Target, the monooxygenase YcnE from unclassified Methanosarcinaceae (possibly a single domain of it): MFIVLAQFKIKPGTKDEFIRLAGPLVMGSRAEVGCLSYELFESTERENVLIIVEKWIDRAVFENHVATAHFEIFGKTAGPLLIEERDVRMYPAYEECQ

Starting antibody Fv: VH: DVQLVESGGGLVQPGGSRKLSCSASGFDIKKYQMHWVRQAPEKGLEWVAYIEIYGSKAYYADTVKGRFTISRDDPKNTLFLQMTSLRSEDTAMYYCVRTGYSDPYHFFDFWGQGTTLTVSS VL: DIVMTQATSSVPVTPGESVSISCRSSKSFSYSEAKQLLYWFLQRPGQSPQLLIYRASNRASGVPDRFSGSGSGTAFTLTISRLEAEDVGVYYCMQRMQLPLTFGAGTKLELK

The two are predicted to dock like this:
Amino acid sequence: MFIVLAQFKIKPGTKDEFIRLAGPLVMGSRAEVGCLSYELFESTERENVLIIVEKWIDRAVFENHVATAHFEIFGKTAGPLLIEERDVRMYPAYEECQ
Amino acid sequence: DVQLVESGGGLVQPGGSRKLSCSASGFDIKKYQMHWVRQAPEKGLEWVAYIEIYGSKAYYADTVKGRFTISRDDPKNTLFLQMTSLRSEDTAMYYCVRTGYSDPYHFFDFWGQGTTLTVSS
Amino acid sequence: DIVMTQATSSVPVTPGESVSISCRSSKSFSYSEAKQLLYWFLQRPGQSPQLLIYRASNRASGVPDRFSGSGSGTAFTLTISRLEAEDVGVYYCMQRMQLPLTFGAGTKLELK
Repeated sequence: MFIVLAQFKIKPGTKDEFIRLAGPLVMGSRAEVGCLSYELFESTERENVLIIVEKWIDRAVFENHVATAHFEIFGKTAGPLLIEERDVRMYPAYEECQ
Repeated sequence: DVQLVESGGGLVQPGGSRKLSCSASGFDIKKYQMHWVRQAPEKGLEWVAYIEIYGSKAYYADTVKGRFTISRDDPKNTLFLQMTSLRSEDTAMYYCVRTGYSDPYHFFDFWGQGTTLTVSS
Repeated sequence: DIVMTQATSSVPVTPGESVSISCRSSKSFSYSEAKQLLYWFLQRPGQSPQLLIYRASNRASGVPDRFSGSGSGTAFTLTISRLEAEDVGVYYCMQRMQLPLTFGAGTKLELK
């Protein structure tokens, strides 16, 4: 499993627009082969901070994801709403048995 | 009401060409990854192709790669499958299929009625 | 390619009974991975396929609670409790783990 945490710090007053721009990204990403989950959350404590929690079956599938149009278009259209570069953390991960 | 209606099937000779159309109503296809899936007579389902939401990339089964082209006309709410160098093995009911929306992780939640292609000499 | 195997091609059934349909994947994934990438469809006679189960165990909208999905690793099961006459048709499993997307060959339920 390959986990990606993408954090965004956005300009005050732009949250609704950011979420609207993320719609096609989220829908497109969930339809990709090997996408286990793709969810946008907002911070309850830090205003104007959002995170996408991504789970992929492996790194190769994630590398295909970053080459998609829905990924690139979101980067271009949402970029002006950010106060700094997005923080992307990537983790090869192993799920423990229950 | 959500609908997908395929057309353009019929009888074609081996080596021939045919373009299938799929008209959508009740939703905007521009928001969805779109697929073609086929079913040969008395057989199971076979995935054929899909096209990404913005139409920038398309993906094909090896059995049709180089012969079939999937495309979309989002303003006209229409999906296409251009088929060339047709073989008897391409004889099937062709379904237009949308990736799901009504729940975040649905997949193939709406299928068209299908259109029959028969490749016979 | 990932091969999805439905070993049983046809099952004669009677309304009211419980029936289980099996599906096996040639590729093994963790419980979470396989669970999230496994789907079931029903094709009733003369109709297009319809989504029944997504993510191995979740019923699609409008699907009665007599349908349940389970399984992990390489082995998955669709169970129909208190089967109704309208449940006859061909059941297909599908994987979304890699391209090409692949279906099982189908399991047909027929009235006795």

The heavy chain (HC) and light chain (LC) are each numbered sequentially. The site centers on target residues 27–39, which run from a helix through a loop into a strand. CDR-H3 lies against target M27, R30, A31 and S37, while CDR-H2 reaches a second patch at target 68–73. The LC covers the loop around target V33 and extends to target E95.

All structures and binding outcomes here are computed, not measured. Each variant is built on the parent, the best design so far, and compared with it.

## Variant 1: HC 53

HC I53->P changes a CDR-H2 residue that only grazes target P24 and G28. Predicted affinity increases over the parent, and the change is kept.

The proline lightly touches target G28, A69 and H70, while neighboring HC Y54 stops packing against the latter two. The contacts alone do not explain the gain, though proline may stiffen the loop in a useful shape.

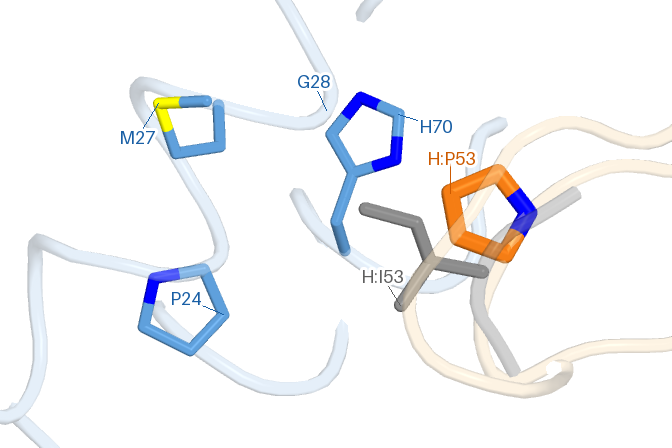
HC I53->P beside target P24, M27, G28 and H70, with the old side chain gray, the new one orange and target residues blue. Throughout, dashed lines are the polar contacts of just the one model drawn; some don't hold up in repeat predictions, and the text doesn't count them.

## Variant 2: HC 105

HC Y105->Q replaces a CDR-H3 ring that rests against target R30 and S37. The mutant is expected to bind far less avidly than the parent.

It has no reliable modelled pose. Glutamine can hydrogen-bond, but probably cannot replace the broad face that tyrosine offers the arginine.

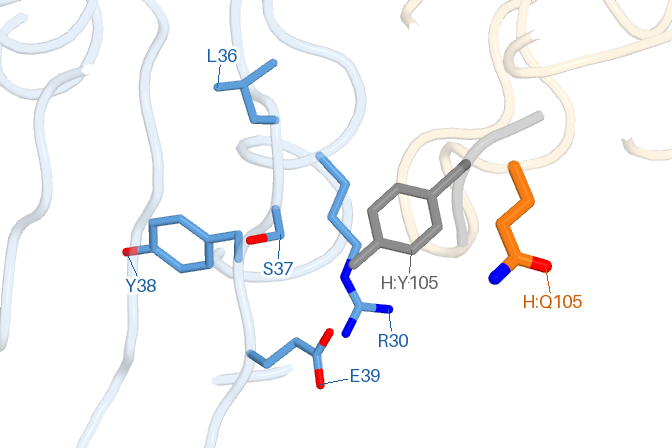
HC Y105->Q overlaid on the parent's pose, with target R30, L36, S37, Y38 and E39.

## Variant 3: HC 50, LC 31 and 96

The changes are HC Y50->L + LC Y31->T + LC R96->L. The two tyrosines brush target V33 and E95, respectively. LC R96, in CDR-L3, hydrogen-bonds to the backbone of target R30, E32 and C35, packs against V33, and pairs its own backbone with G34.

This variant performs far worse than the parent in prediction, with no dependable pose. Leucine cannot make arginine's side-chain hydrogen bonds, but either tyrosine change could also be responsible.

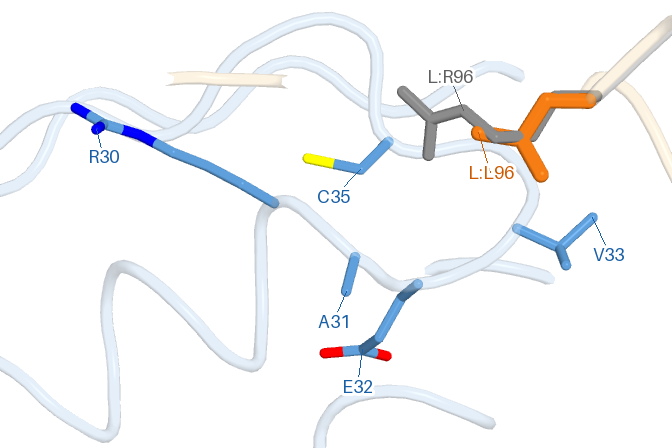
LC R96->L with target R30, A31, E32, V33 and C35.

## Variant 4: HC 107

HC F107->L shrinks a CDR-H3 residue that now has only slight contact with target A31. The predicted change in binding is a large decrease.

The complex is no longer modelled with confidence. So small a contact hardly accounts for this, and the ring may instead support the CDR-H3 conformation.

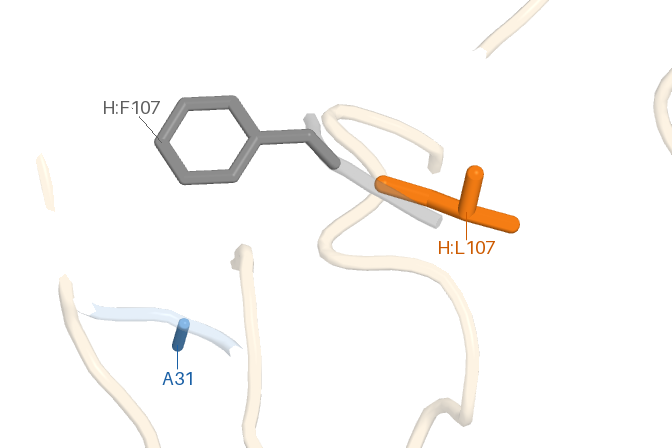
HC F107->L superimposed on the parent's pose, next to target A31.

## Variant 5: HC 54

HC Y54->Q alters the CDR-H2 tyrosine that packs against target P24 and I73. With this change, predicted affinity is severely compromised.

Glutamine keeps the I73 contact but loses P24, and a new contact between HC P104 and target A31 does not compensate. A flexible polar side chain seems a poor match for these two nonpolar residues.

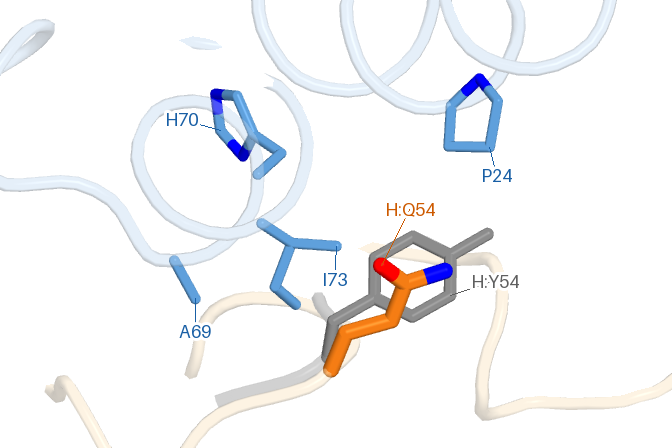
HC Y54->Q among target P24, A69, H70 and I73.

## Variant 6: HC 54 and 104, LC 96

Next is HC Y54->F + HC P104->K + LC R96->G. In the parent, these residues respectively bridge target P24 and I73, lean on target R30, and bind the backbone of the target loop. Computed affinity falls sharply relative to the parent.

No trustworthy pose emerges. Lysine may repel target R30, and glycine removes the arginine's side-chain bonds, but the effects cannot be separated. Phenylalanine at HC 54 cannot be judged from this combination.

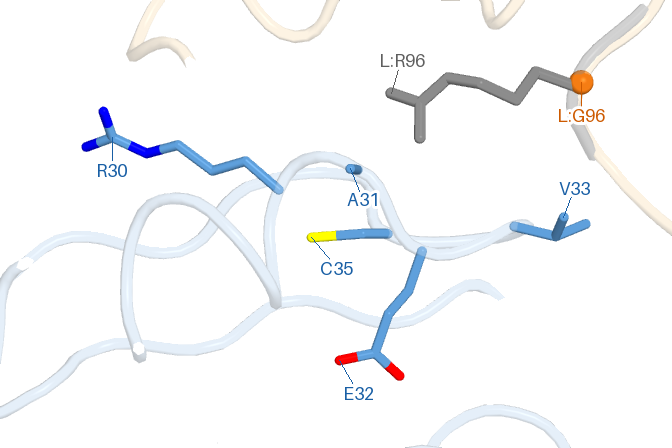
LC R96->G alongside target R30, A31, E32, V33 and C35.

## Variant 7: HC 52

HC E52->D shortens a CDR-H2 side chain that packs against target A69 and hydrogen-bonds to its backbone. By prediction, the mutant should bind much more weakly than the parent.

Its placement on the target is uncertain. The charge is unchanged, so reach probably matters: one methylene fewer may leave the carboxylate short of the backbone.

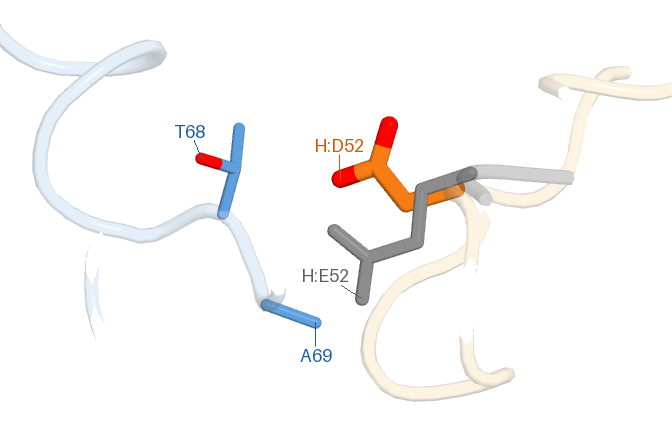
HC E52->D near target T68 and A69.

## Variant 8: HC 53

HC P53->Y puts a large ring in place of the proline that skims target G28, A69 and H70. The variant is predicted to perform far worse than the parent.

Tyrosine packs against target P24 and G28, and HC Y54 regains target A69 and H70, while LC R96 loses its packing on target V33. Added contact is no guarantee of improvement: the bulk may shift the Fv away from its preferred fit.

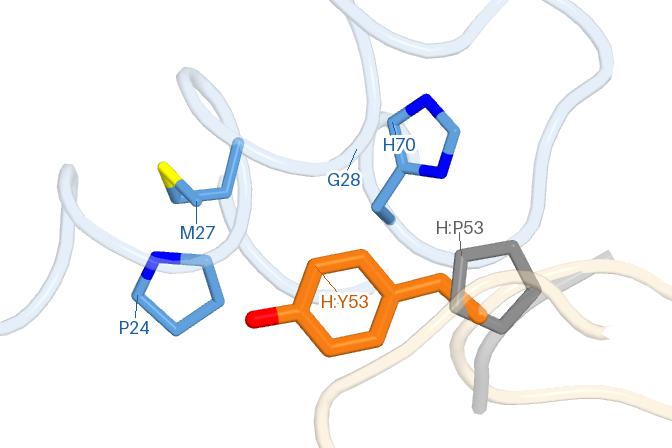
HC P53->Y with target P24, M27, G28 and H70.

## Variant 9: LC 55

LC R55->I changes a CDR-L2 residue with no persistent target contact. The computed effect on binding is a steep decrease.

The pose becomes unreliable, which direct contacts do not explain. The arginine may contribute through its charge or by supporting nearby loops.

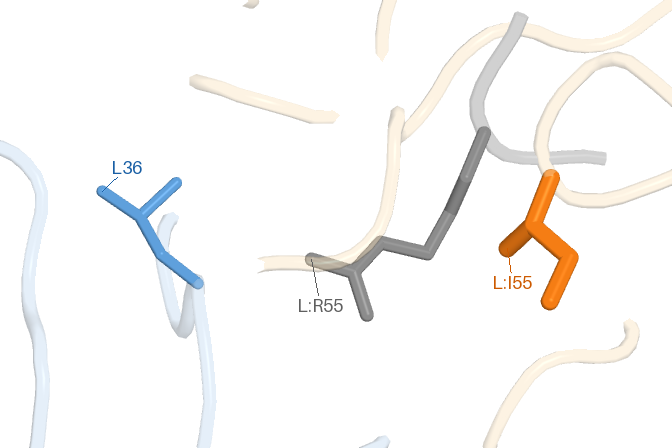
LC R55->I and target L36.

## Variant 10: HC 55 and 100, LC 31

This variant carries HC G55->T + HC G100->T + LC Y31->I. HC G55 sits at the edge of target A69, HC G100 has no lasting contact, and LC Y31 grazes target E95. Together, the changes greatly reduce predicted affinity.

The model yields no convincing pose. Branched threonines could strain loops that rely on glycine's flexibility, though no single change can be blamed.

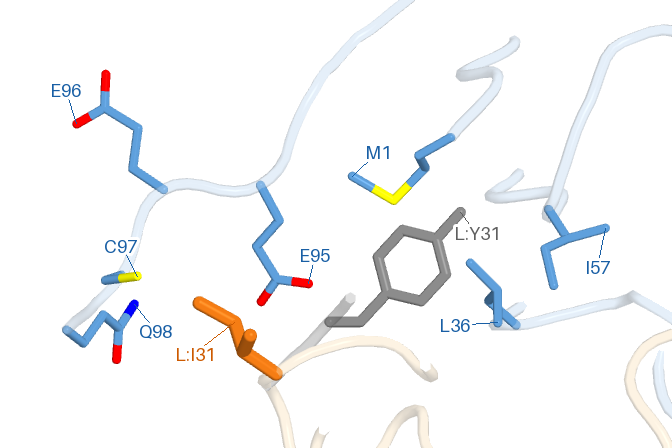
LC Y31->I with target M1, L36, I57, E95, E96, C97 and Q98.

## Variant 11: HC 52 and 53, LC 96

HC E52->D + HC P53->G + LC R96->M alters the hydrogen bond to target A69, the proline beside target H70, and the arginine bound to the target loop. Predicted affinity drops far below the parent's.

The binding mode is unresolved. HC E52->D causes a large predicted loss on its own, so this result says little about the other two changes.

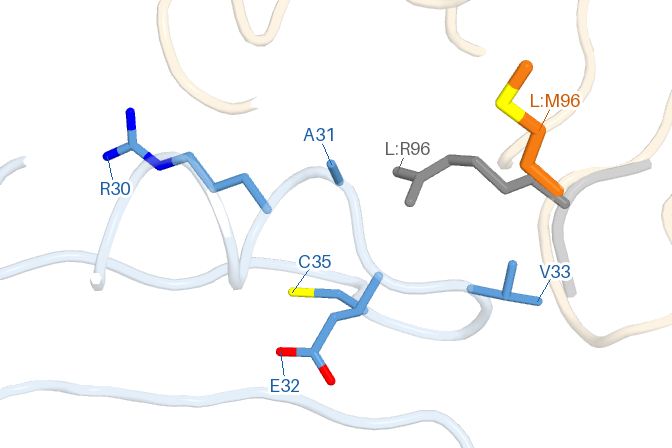
LC R96->M laid over the parent's pose, with target R30, A31, E32, V33 and C35.

## Variant 12: HC 54

HC Y54->L swaps the ring spanning target P24 and I73 for an aliphatic side chain. The mutant is expected to bind less avidly than the parent.

Like glutamine, leucine retains I73 and loses P24; elsewhere, LC Y31 packs against target E95. The milder loss suggests that nonpolar character helps, but that reaching both target residues takes something larger.

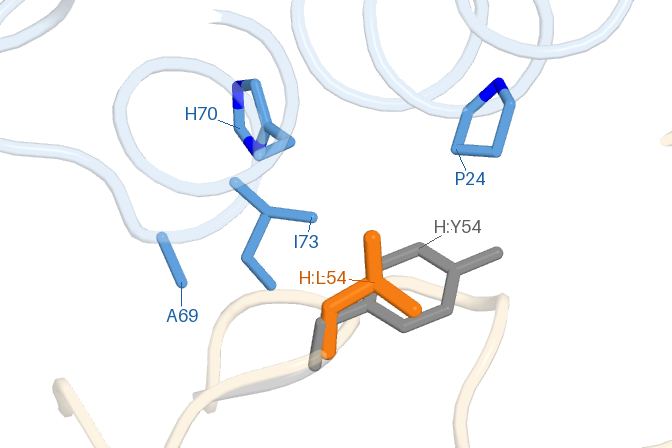
HC Y54->L among target P24, A69, H70 and I73.

## Variant 13: LC 35

LC K35->N changes a CDR-L1 lysine that makes no consistent target contact. The variant performs better than the parent in prediction and becomes the new parent.

Asparagine packs against target L36. A short, neutral side chain probably settles beside this leucine more easily than a long, charged one.

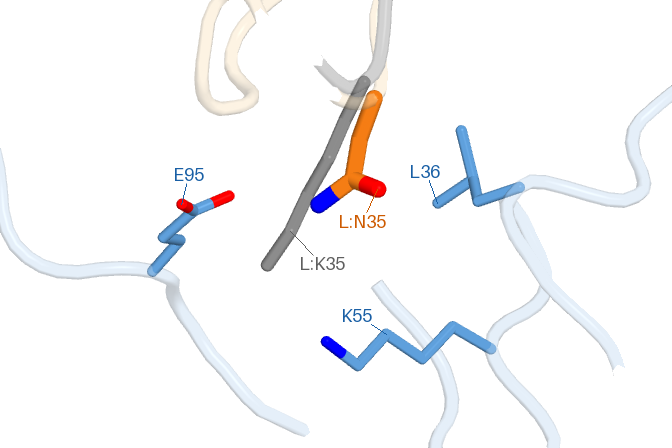
LC K35->N with target L36, K55 and E95.

## Variant 14: HC 55

HC G55->R adds a long, charged side chain where CDR-H2 just meets target A69. The predicted change in binding is a decrease.

Arginine forms a salt bridge with target E72, hydrogen-bonds to the A67 backbone, and packs against A69, as HC Y54 now does too. However, HC E52 loses both its bond and its packing with target A69, and HC Q33 stops packing against target A31. The new interactions appear to displace more valuable ones.

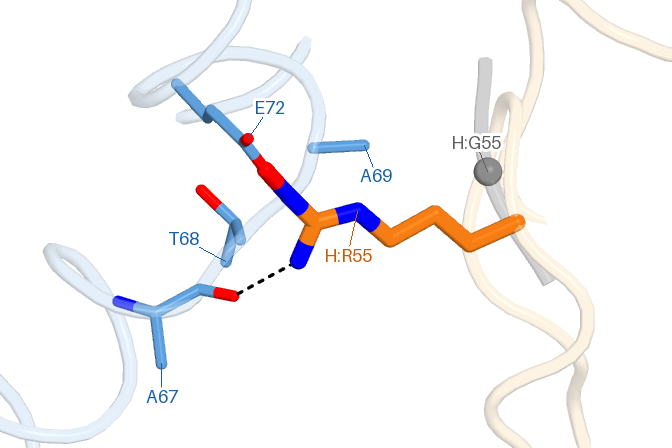
HC G55->R beside target A67, T68, A69 and E72.

## Variant 15: HC 53 and 102, LC 32

The changes are HC P53->D + HC S102->D + LC S32->T. HC P53 lightly touches target G28, A69 and H70, HC S102 has no stable contact, and LC S32 hydrogen-bonds to target E95 through both backbone and side chain. Predicted affinity is improved, and all three changes are carried forward.

HC D53 packs against and hydrogen-bonds to target H70. HC D102 remains out of steady contact, and LC T32 preserves the E95 bonds. LC S30 also bonds to target E95, LC Y31 moves from target M1 to C97, and HC Q33 shifts its hydrogen bond from the backbone of target A31 to G28. The aspartate–histidine pair is a plausible contributor, but no variant isolates it.

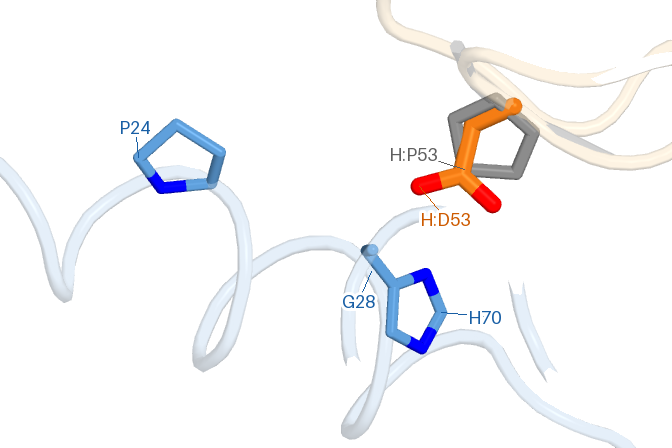
HC P53->D with target P24, G28 and H70.

## Variant 16: HC 106, LC 96 and 97

This variant is HC H106->Q + LC R96->M + LC M97->I. HC H106 has no regular target contact, LC R96 binds the target loop's backbone, and LC M97 rests on target I57. Predicted affinity is roughly maintained, and the parent is retained.

HC Q106 stays out of contact, and LC I97 still meets target I57. LC M96 loses the side-chain hydrogen bonds but keeps the backbone pairing with target G34 and packs against V33. LC R55 gains a bond to the backbone of target C35, perhaps compensating. Arginine at LC 96 thus seems replaceable, at least in this combination.

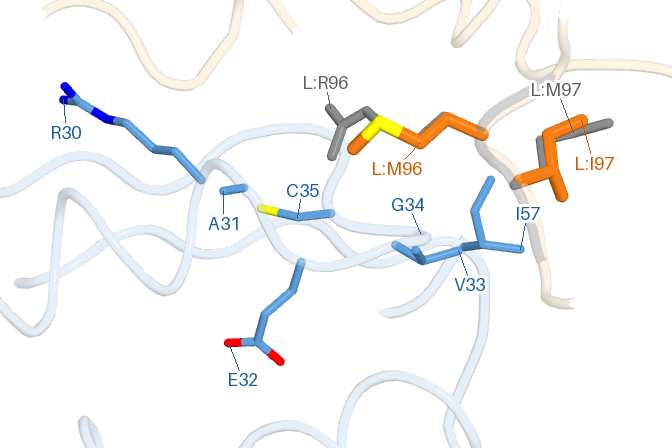
LC R96->M + LC M97->I with target R30, A31, E32, V33, G34, C35 and I57.

## The resulting design

The best design is variant 15: VH: DVQLVESGGGLVQPGGSRKLSCSASGFDIKKYQMHWVRQAPEKGLEWVAYIEDYGSKAYYADTVKGRFTISRDDPKNTLFLQMTSLRSEDTAMYYCVRTGYDDPYHFFDFWGQGTTLTVSS VL: DIVMTQATSSVPVTPGESVSISCRSSKSFSYTEANQLLYWFLQRPGQSPQLLIYRASNRASGVPDRFSGSGSGTAFTLTISRLEAEDVGVYYCMQRMQLPLTFGAGTKLELK

It differs from the start by HC I53->D + HC S102->D + LC S32->T + LC K35->N. It is predicted to bind far better than the starting Fv, with a confidently modelled interface.

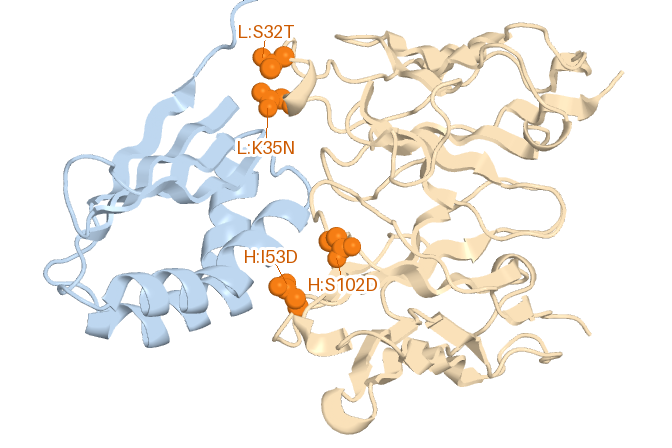
The final complex, with the target pale blue, the binder pale orange and side chains that differ from the start as orange spheres.

## What this target wants

The predictions favor aromatic rings at HC 105, against target R30 and S37, and at HC 54, spanning target P24 and I73. HC 52 needs glutamate's reach to the target A69 backbone. HC 53 suits a compact residue, with the best design using aspartate against target H70.

On the LC, the favored design places a small neutral residue at 35 beside target L36, hydroxyl groups at 30 and 32 toward target E95, and nonpolar residues at 37, 97, 99 and 101 over the target loop and I57. LC 96 pairs its backbone with target G34, and arginine there adds further bonds, although methionine is tolerated in one combination.

The predictions argue against a bulky ring at HC 53, arginine at HC 55, and shortening HC E52 or HC Y54. They also favor keeping HC F107 and LC R55, whose replacement is costly despite little direct contact with the target.